# Shaping a minibinder against Peptoniphilus thymidylate kinase

Our target was thymidylate kinase from Peptoniphilus, an enzyme that phosphorylates thymidine monophosphate. The site was a surface where helices and strands met the tail of the chain, mixing hydrophobic side chains, lysines and exposed backbone.

The target sequence: MRIIIEGADGVGKSTITKKVADKFNLSLVHFTNKDPRDLNFYYQSLRKDNVIYDRSFLSEMIYPKIFNRPQKLKEYEFQYLLEKAKELDIKILIINNYDFNLKNFEEKVIKDNINLIKDDYLKLAGKYNIPIAKK

The starting design, a helical minibinder of 77 residues: MSLEERGEVILIFKFRNASKMTPEEAEKKYKNYGGKLDEKFVEALLTILSLITGVSVKEIKSMSKEELIKFLEKYDQ

Folding the sequences together gives this model.
């Protein structure tokens, strides 16, 4: 089983992914700023089995502008990855309005831009028909 | 209701795209989402819904289709 969980926030999504990983004995994968986060990196990452991803390539379409860094995926590369995930039967879910207390977030830039992040996930879901839970 | 059908209802009525997509439009777009919904994925989806709503997986599984749709619509706002 392979699942990608995407979404704005902090604590709530990580709590969900950890609980699902533990219940179904999945490897929990979380990418960092040390990862290349380009097309080849994400493509190779999709070949893992028995895994839940706490964010993946959808995040590279959302967070670069929030952190004022260059986006490493072009839109056609994102579309390619989305198609490959479908071919590999990788389920992608966006959890966008799970209300946790934002005071516990460690990063001020996330707190200051949370509504922009949520709005961008909604737009991405609408454009590419990705399942999204608003609340 | 079969486990697969529960998964489809949850995708259509809780995980449908951003506003304004009708249930009929969502069904058309999510039907055959990567093929047949396997039971392990549906159990994961029930677990996620349970964490979102605070309602146990057991209680969610006890709902009829109509009860589940009403429940999901309550939490879609």
């Amino acid at each position: 089983m392979r699942i990608i969980i995407e979404g704005a926030d902090g604590v709530g999504k990580s709590t969900i992914t950890k609980k699902v990983a533990d219940k179904f004995n999945l490897s929990l994968v979380h990418f960092t700023n040390k990862d290349p986060r380009d097309l080849n990196f994400y493509y190779q990452s999709l070949r893992k089995d028995n895994v839940i991803y706490d964010r993946s390539f959808l995040s590279e379409m959302i967070y670069p502008k929030i952190f004022n860094r260059p986006q490493k995926l072009k839109e056609y590369e994102f579309q390619y990855l989305l198609e490959k995930a479908k071919e590999l039967d990788i389920k992608i879910l966006i959890i966008n309005n799970y209300d946790f207390n934002l005071k516990n977030f460690e990063e001020k830039v996330i707190k200051d831009n949370i509504n922009l992040i949520k709005d961008d996930y909604l737009k991405l879901a609408g454009k590419y028909n990705i399942p999204i839970a608003k609340k | 209701m079969s486990l697969e059908e529960r998964g489809e209802v949850i995708l259509i009525f809780k995980f449908r795209n951003a506003s304004k997509m009708t249930p009929e439009e969502a069904e058309k777009k999510y039907k055959n989402y990567g093929g047949k919904l396997d039971e392990k994925f549906v159990e994961a989806l029930l677990t996620i819904l349970s964490l979102i709503t605070g309602v146990s997986v057991k209680e969610i599984k006890s709902m009829s289709k109509e009860e589940l749709i009403k429940f999901l619509e309550k939490y879609d706002q």

Nothing here was measured at the bench: every structure and every effect on binding was a computational prediction. Each variant was made from the best design so far, the incumbent, and compared with it.

## 1. L11→M, A44→K, L51→E

We looked first at L11→M, A44→K and L51→E together. The predicted call: greatly reduced binding.

No reliable complex emerged. On the binder's third helix, A44 had rested against target M1 and F24, and L51 against target I16 and K19, while binder L11 only grazed target L93. Putting charges into largely hydrophobic contacts was a plausible cause, though the mutations could not be separated.

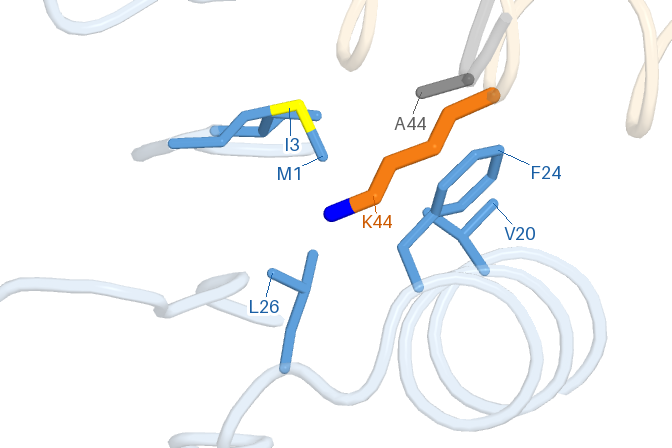
A44→K laid onto the earlier pose near target M1, V20 and F24, with the old side chain gray, the new one orange and target residues blue. Dashes in these pictures mark polar contacts in a single prediction; the description keeps to bonds found in a majority of the models.

## 2. K40→A

The K40→A mutant was expected to bind less avidly than the incumbent.

In the binder's third helix, K40 had lain against target M1 and F24, which alanine hardly reached. Lysine carries a long hydrocarbon stem beneath its charge, and that stem probably supplied useful packing. Binder K29 also lost its hydrogen bond to target N129.

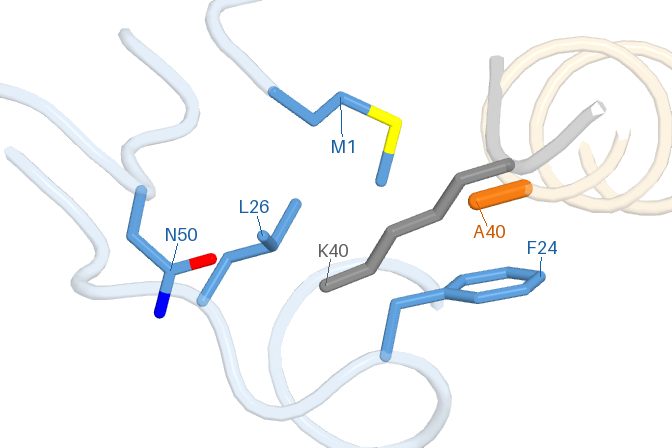
K40→A beside target M1, F24, L26 and N50.

## 3. F15→S, N17→H, L37→I

With F15→S, N17→H and L37→I, the modelled complex became far less stable.

In the binder's first helix, F15 had covered target L93 and P131 through A133; serine only brushed target N129 and P131. Histidine lost N17's hydrogen bonds to target A125 and N129, and binder I37 made no lasting contact. Removing the aromatic ring looked costly, but its share was unknown.

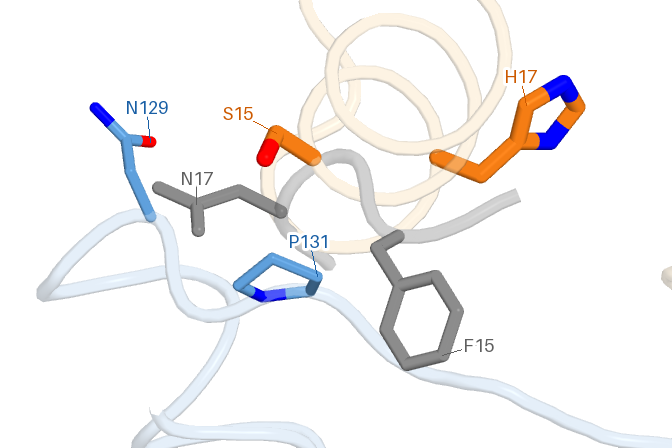
F15→S and N17→H near target N129 and P131, with the old binder laid onto the new pose.

## 4. A18→Y, S19→W, A44→T

The predicted grip of the variant with A18→Y, S19→W and A44→T loosened sharply.

It had no dependable pose. Binder A18 and S19, in the first helix, had made little or no contact, while A44 sat against target M1 and F24. Every replacement was larger, so crowding was possible, although we could not say where.

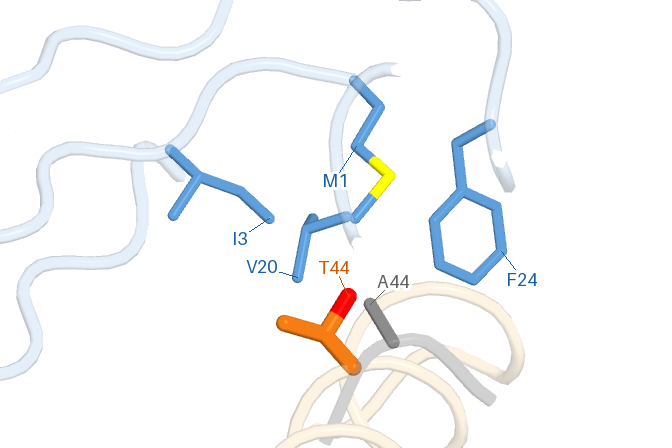
A44→T among target M1, I3, V20 and F24.

## 5. R16→I, N17→Y, L37→W

Next came R16→I, N17→Y and L37→W, and the prediction was much weaker binding.

The tryptophan in the binder's loop gained packing against target K91, but neither new residue in the first helix held a contact. Binder N17's hydrogen bonds vanished, and binder F15 lost its hold on target L93 and I132. Disturbing that helix may have outweighed the gain.

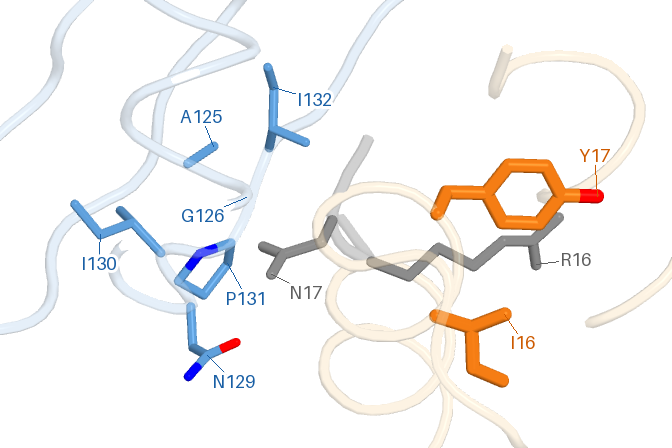
N17→Y and R16→I near target A125, G126 and N129 through I132.

## 6. K14→M

The K14→M mutant was predicted to bind more avidly than the incumbent, and it took over.

In the binder's first helix, K14 had touched target A133 and hydrogen-bonded to the backbone of target K135. Methionine lay along target P131, I132 and A133, and took over the backbone hydrogen bond to I132 from binder F15, which shifted toward target N129. A flexible, uncharged chain probably suited this hydrophobic stretch better.

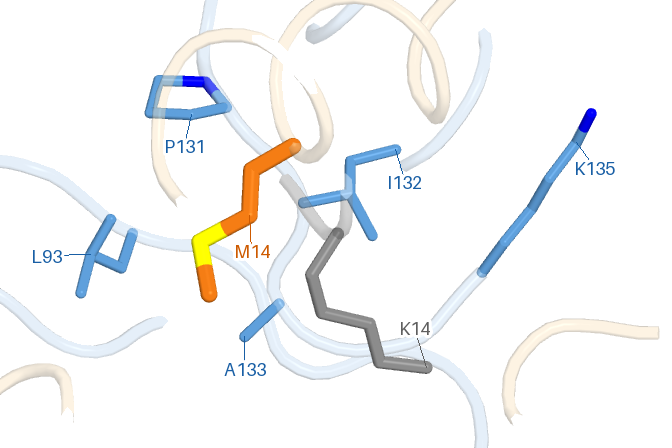
K14→M with target L93, P131, I132, A133 and K135.

## 7. I52→Q

Once the binder acquired I52→Q, the computed complex was about as stable as before.

In the binder's third helix, I52 had packed against target A133. Glutamine merely skimmed target I16, I95 and A133 and formed no hydrogen bond. The lost packing apparently mattered little, and the incumbent stayed.

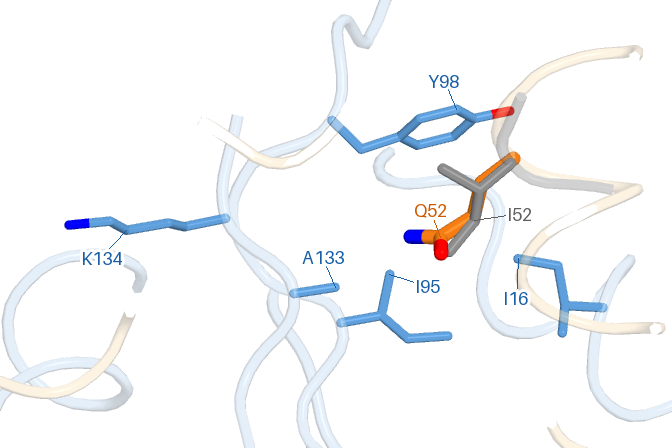
I52→Q near target I16, I95, Y98, A133 and K134.

## 8. A44→Y

The modelled grip of the A44→Y variant loosened.

Tyrosine kept alanine's contacts with target M1 and F24 and added target I3, V20 and L26, yet binder I48 came away from V20. The ring may have propped the third helix off the surface. Touching more residues did not guarantee a better fit.

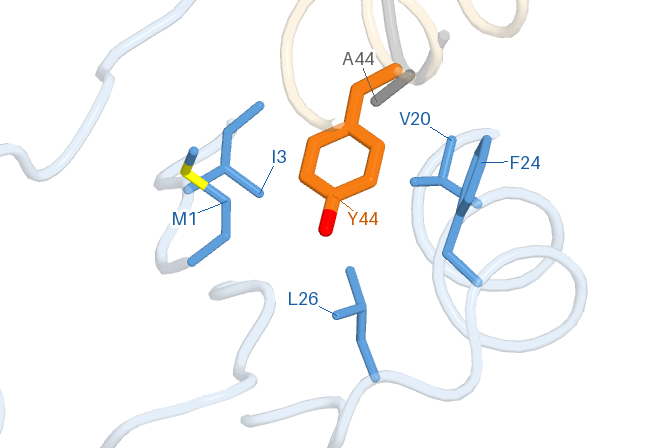
A44→Y among target M1, I3, V20, F24 and L26.

## 9. G35→V

We then looked at G35→V. The predicted call: essentially no change in binding.

Valine gave this binder loop position a new contact with target K91. Meanwhile binder Y33 lost its packing on that lysine, and binder F41 left target I3. It looked like an even exchange, and glycine stayed.

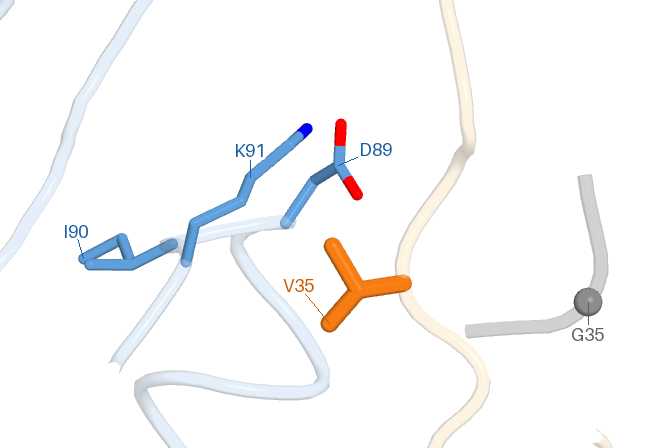
G35→V beside target D89, I90 and K91, with the old binder laid onto the new pose.

## 10. E43→M

The E43→M mutant was expected to bind much as the incumbent did.

Glutamate and methionine both leaned on target F24 from the binder's third helix. The stem of either side chain could presumably do that job, with the charge contributing little. The mutation was not kept.

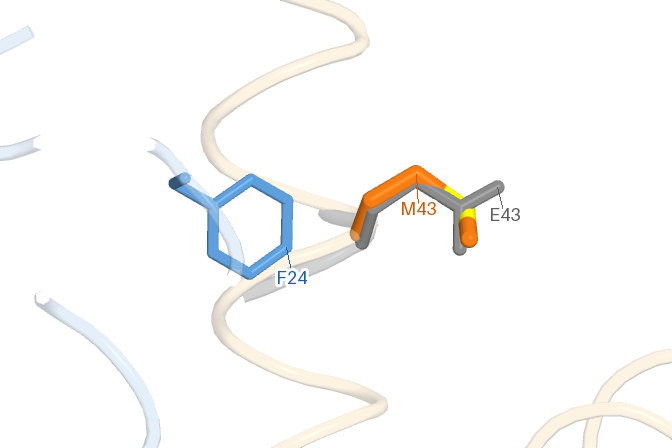
E43→M against target F24.

## 11. A44→N, L51→W, D76→W

Given A44→N, L51→W and D76→W, the complex was predicted to be far less stable.

No trustworthy pose was found. Binder D76, near the chain's end, had scarcely met target K134 and K135, but A44 and L51 had both been packed against the target. Enlarging them might have unseated the third helix, though no single mutation could be blamed.

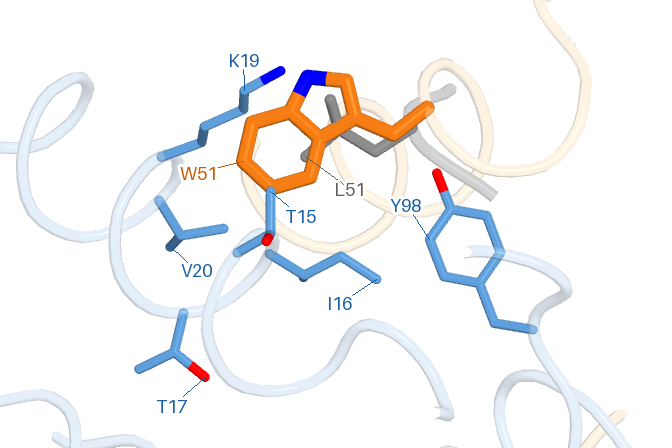
L51→W laid onto the earlier pose near target T15, I16, K19 and V20.

## 12. N17→Y

The predicted grip of the N17→Y variant neither tightened nor loosened appreciably.

Binder N17 had been hydrogen-bonding to the backbone of target I132. Tyrosine gave up that bond but packed against target I132 and K134, perhaps in compensation. It was tolerated here, unlike the combination in variant 5, where the parent also differed. Asparagine stayed.

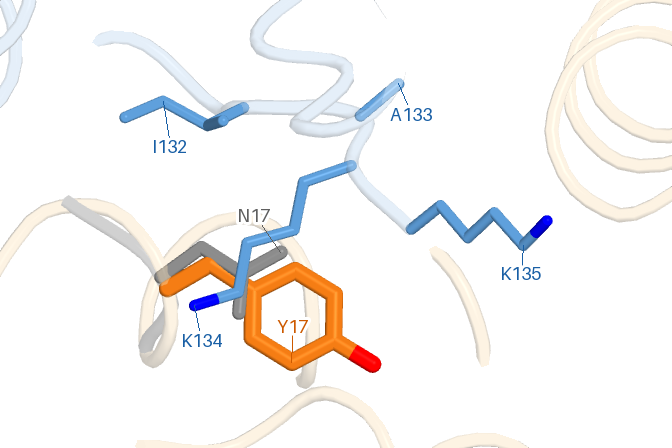
N17→Y beside target I132, A133, K134 and K135.

## 13. Y33→R

For Y33→R, the prediction was a severe loss of binding.

From the binder's second helix, Y33 had packed against target K91 and P131 and hydrogen-bonded to the backbone of target I92. With arginine, no credible complex formed. Aromatic rings stack well on proline, and a positive charge near target K91 may have compounded the loss.

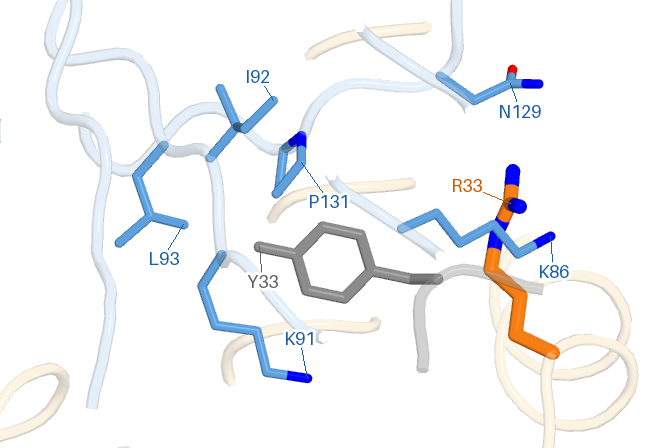
Y33→R laid onto the earlier pose near target K91, I92, N129 and P131.

## 14. A18→M

The A18→M mutant was predicted to bind less avidly than the incumbent.

Binder A18 had nestled against target A125 and I132. Methionine found no stable contact, and its neighbour N17 lost packing against target I132 and K135. The longer side chain probably did not fit where the methyl group had.

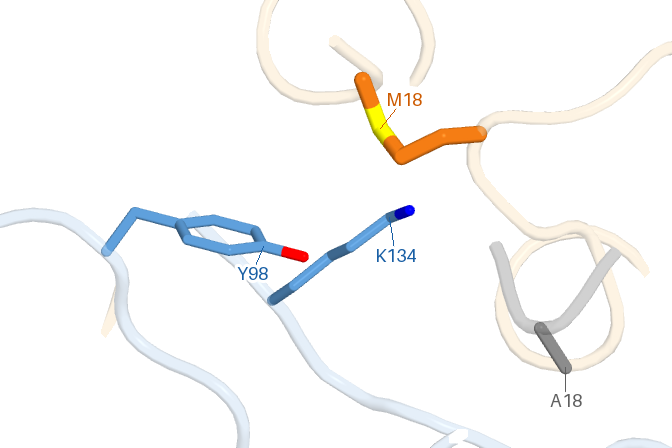
A18→M near target Y98 and K134, with the old binder laid onto the new pose.

## 15. S19→F, N32→A, F41→W

With S19→F, N32→A and F41→W, the modelled complex became more stable, and all three were carried forward.

Binder S19 had hardly reached target G126, whereas phenylalanine spread over target L122, A125, G126 and I132. Binder A32 lost N32's backbone hydrogen bond to target K86, and W41 kept F41's partners, target I3 and K91.

Elsewhere, binder D38 formed a salt bridge with target K91, and binder M14 gained target L93 while losing its backbone bond to target I132. Covering the hydrophobic patch with F19 was an appealing explanation, but no variant isolated it.

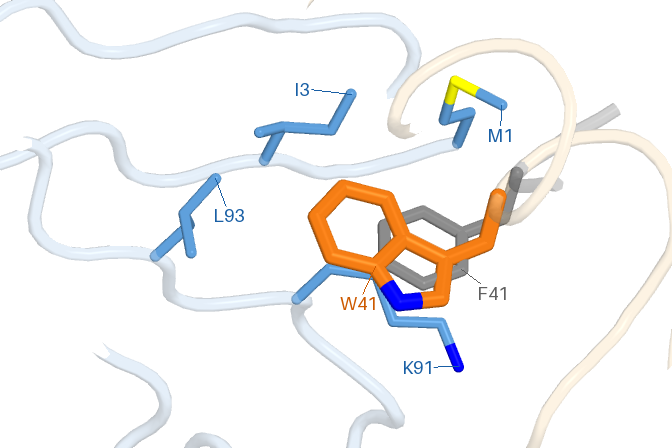
F41→W with target M1, I3, K91 and L93.

## 16. I52→Q

On this incumbent, the predicted grip of the I52→Q variant tightened, and the mutation was kept.

Binder I52 had by now been resting against target F100. Glutamine instead hydrogen-bonded to target N97, a pairing that suits two amides. The same mutation had been neutral in variant 7, so the intervening changes had probably brought a polar partner within reach.

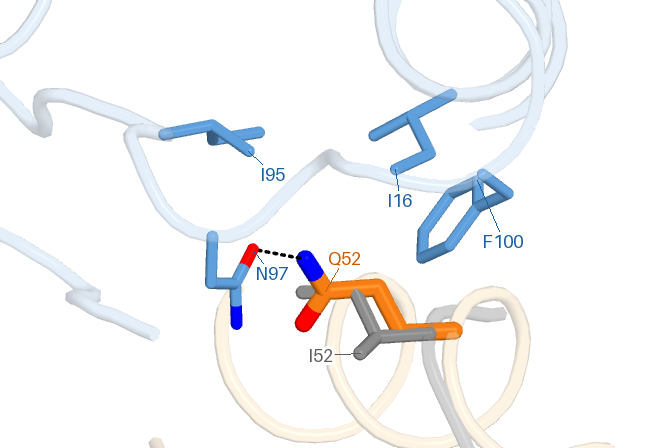
I52→Q near target I16, I95, N97 and F100.

## 17. A18→D, K29→H, L51→M

We looked at A18→D, K29→H and L51→M together. The predicted call: reduced binding.

Aspartate largely lost binder A18's contact with target K134. Histidine still bonded to target N129 but dropped K29's bond to the backbone of target G126. Methionine kept L51's partners and added target T15. Binder F19 also left target L122 and A125, which may have mattered, though the responsible mutation was unclear.

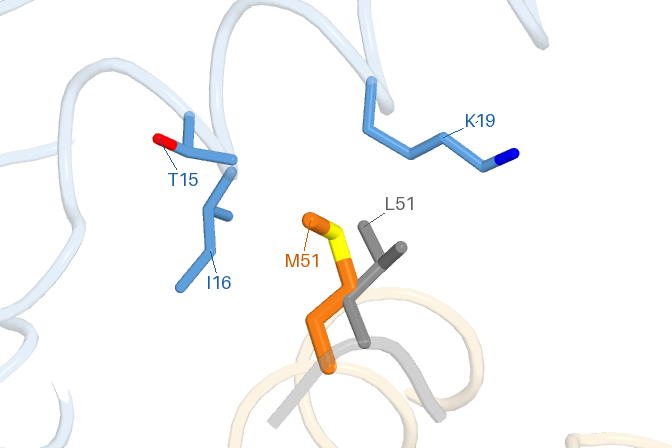
L51→M against target T15, I16 and K19.

## 18. A18→Q, Y33→M, D76→I

The mutant carrying A18→Q, Y33→M and D76→I was expected to bind less avidly than the incumbent.

Glutamine bonded to the backbone of target I130 and touched target I132, and isoleucine packed against target K134. However, methionine kept only target P131 from Y33's contacts, losing N129, and binder F19 left target A125 and I132. Those aromatic contacts may have been worth more than the new ones.

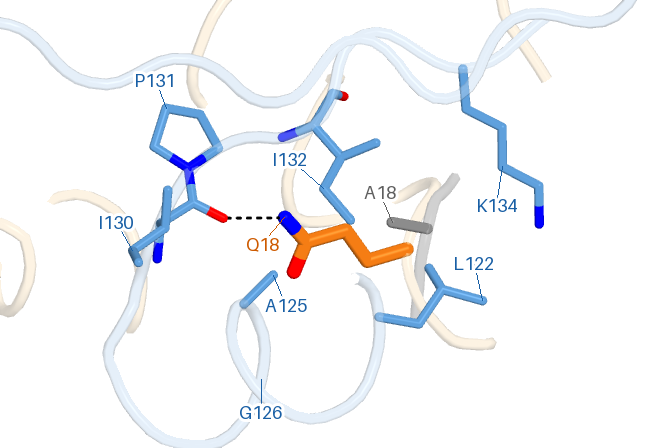
A18→Q near target L122, A125, I130, I132 and K134.

## What this target wanted

The best design was variant 16, carrying K14→M, S19→F, N32→A, F41→W and I52→Q. It had a confidently modelled interface and was predicted to bind far better than the start.

Its sequence: MSLEERGEVILIFMFRNAFKMTPEEAEKKYKAYGGKLDEKWVEALLTILSLQTGVSVKEIKSMSKEELIKFLEKYDQ

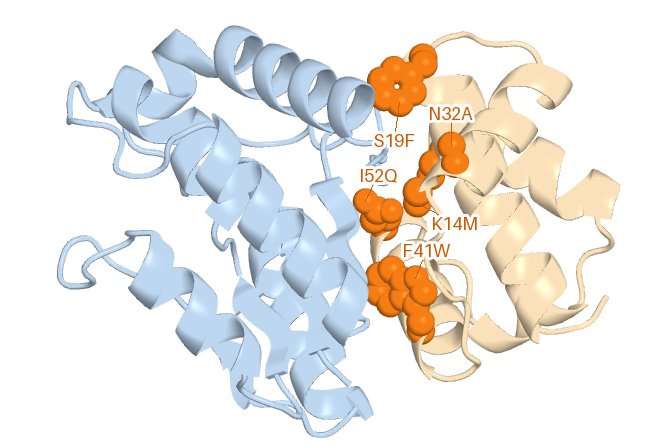
The whole final complex, with the target pale blue, the binder pale orange and side chains that differ from the start as orange spheres.

The predictions favored hydrophobic cover from the binder's first helix: methionine at 14 against target L93 and I132, and phenylalanines at 15 and 19 over target P131 and the L122 to G126 patch. They also favored keeping binder Y33 against target P131. Of these, only positions 14 and 33 were changed alone.

Along the binder's third helix, the favored design had a long side chain at 40 against target M1, an aromatic at 41 against target I3 and K91, and alanine at 44 against target F24. Aliphatic residues at 48 and 51 met target I16. Polar contacts completed the interface: binder K29 with target G126 and N129, T47 with target K23, D38 with target K91, and Q52 with target N97, where glutamine helped only in the later setting.

The predictions argued against enlarging binder A18 or A44, since every variant that did so fared worse, and against trimming K40 to alanine or putting arginine at 33. Binder positions 17, 35 and 43 each tolerated a substitution without predicted gain. Overall, they favored added contacts only where the existing packing could accommodate them.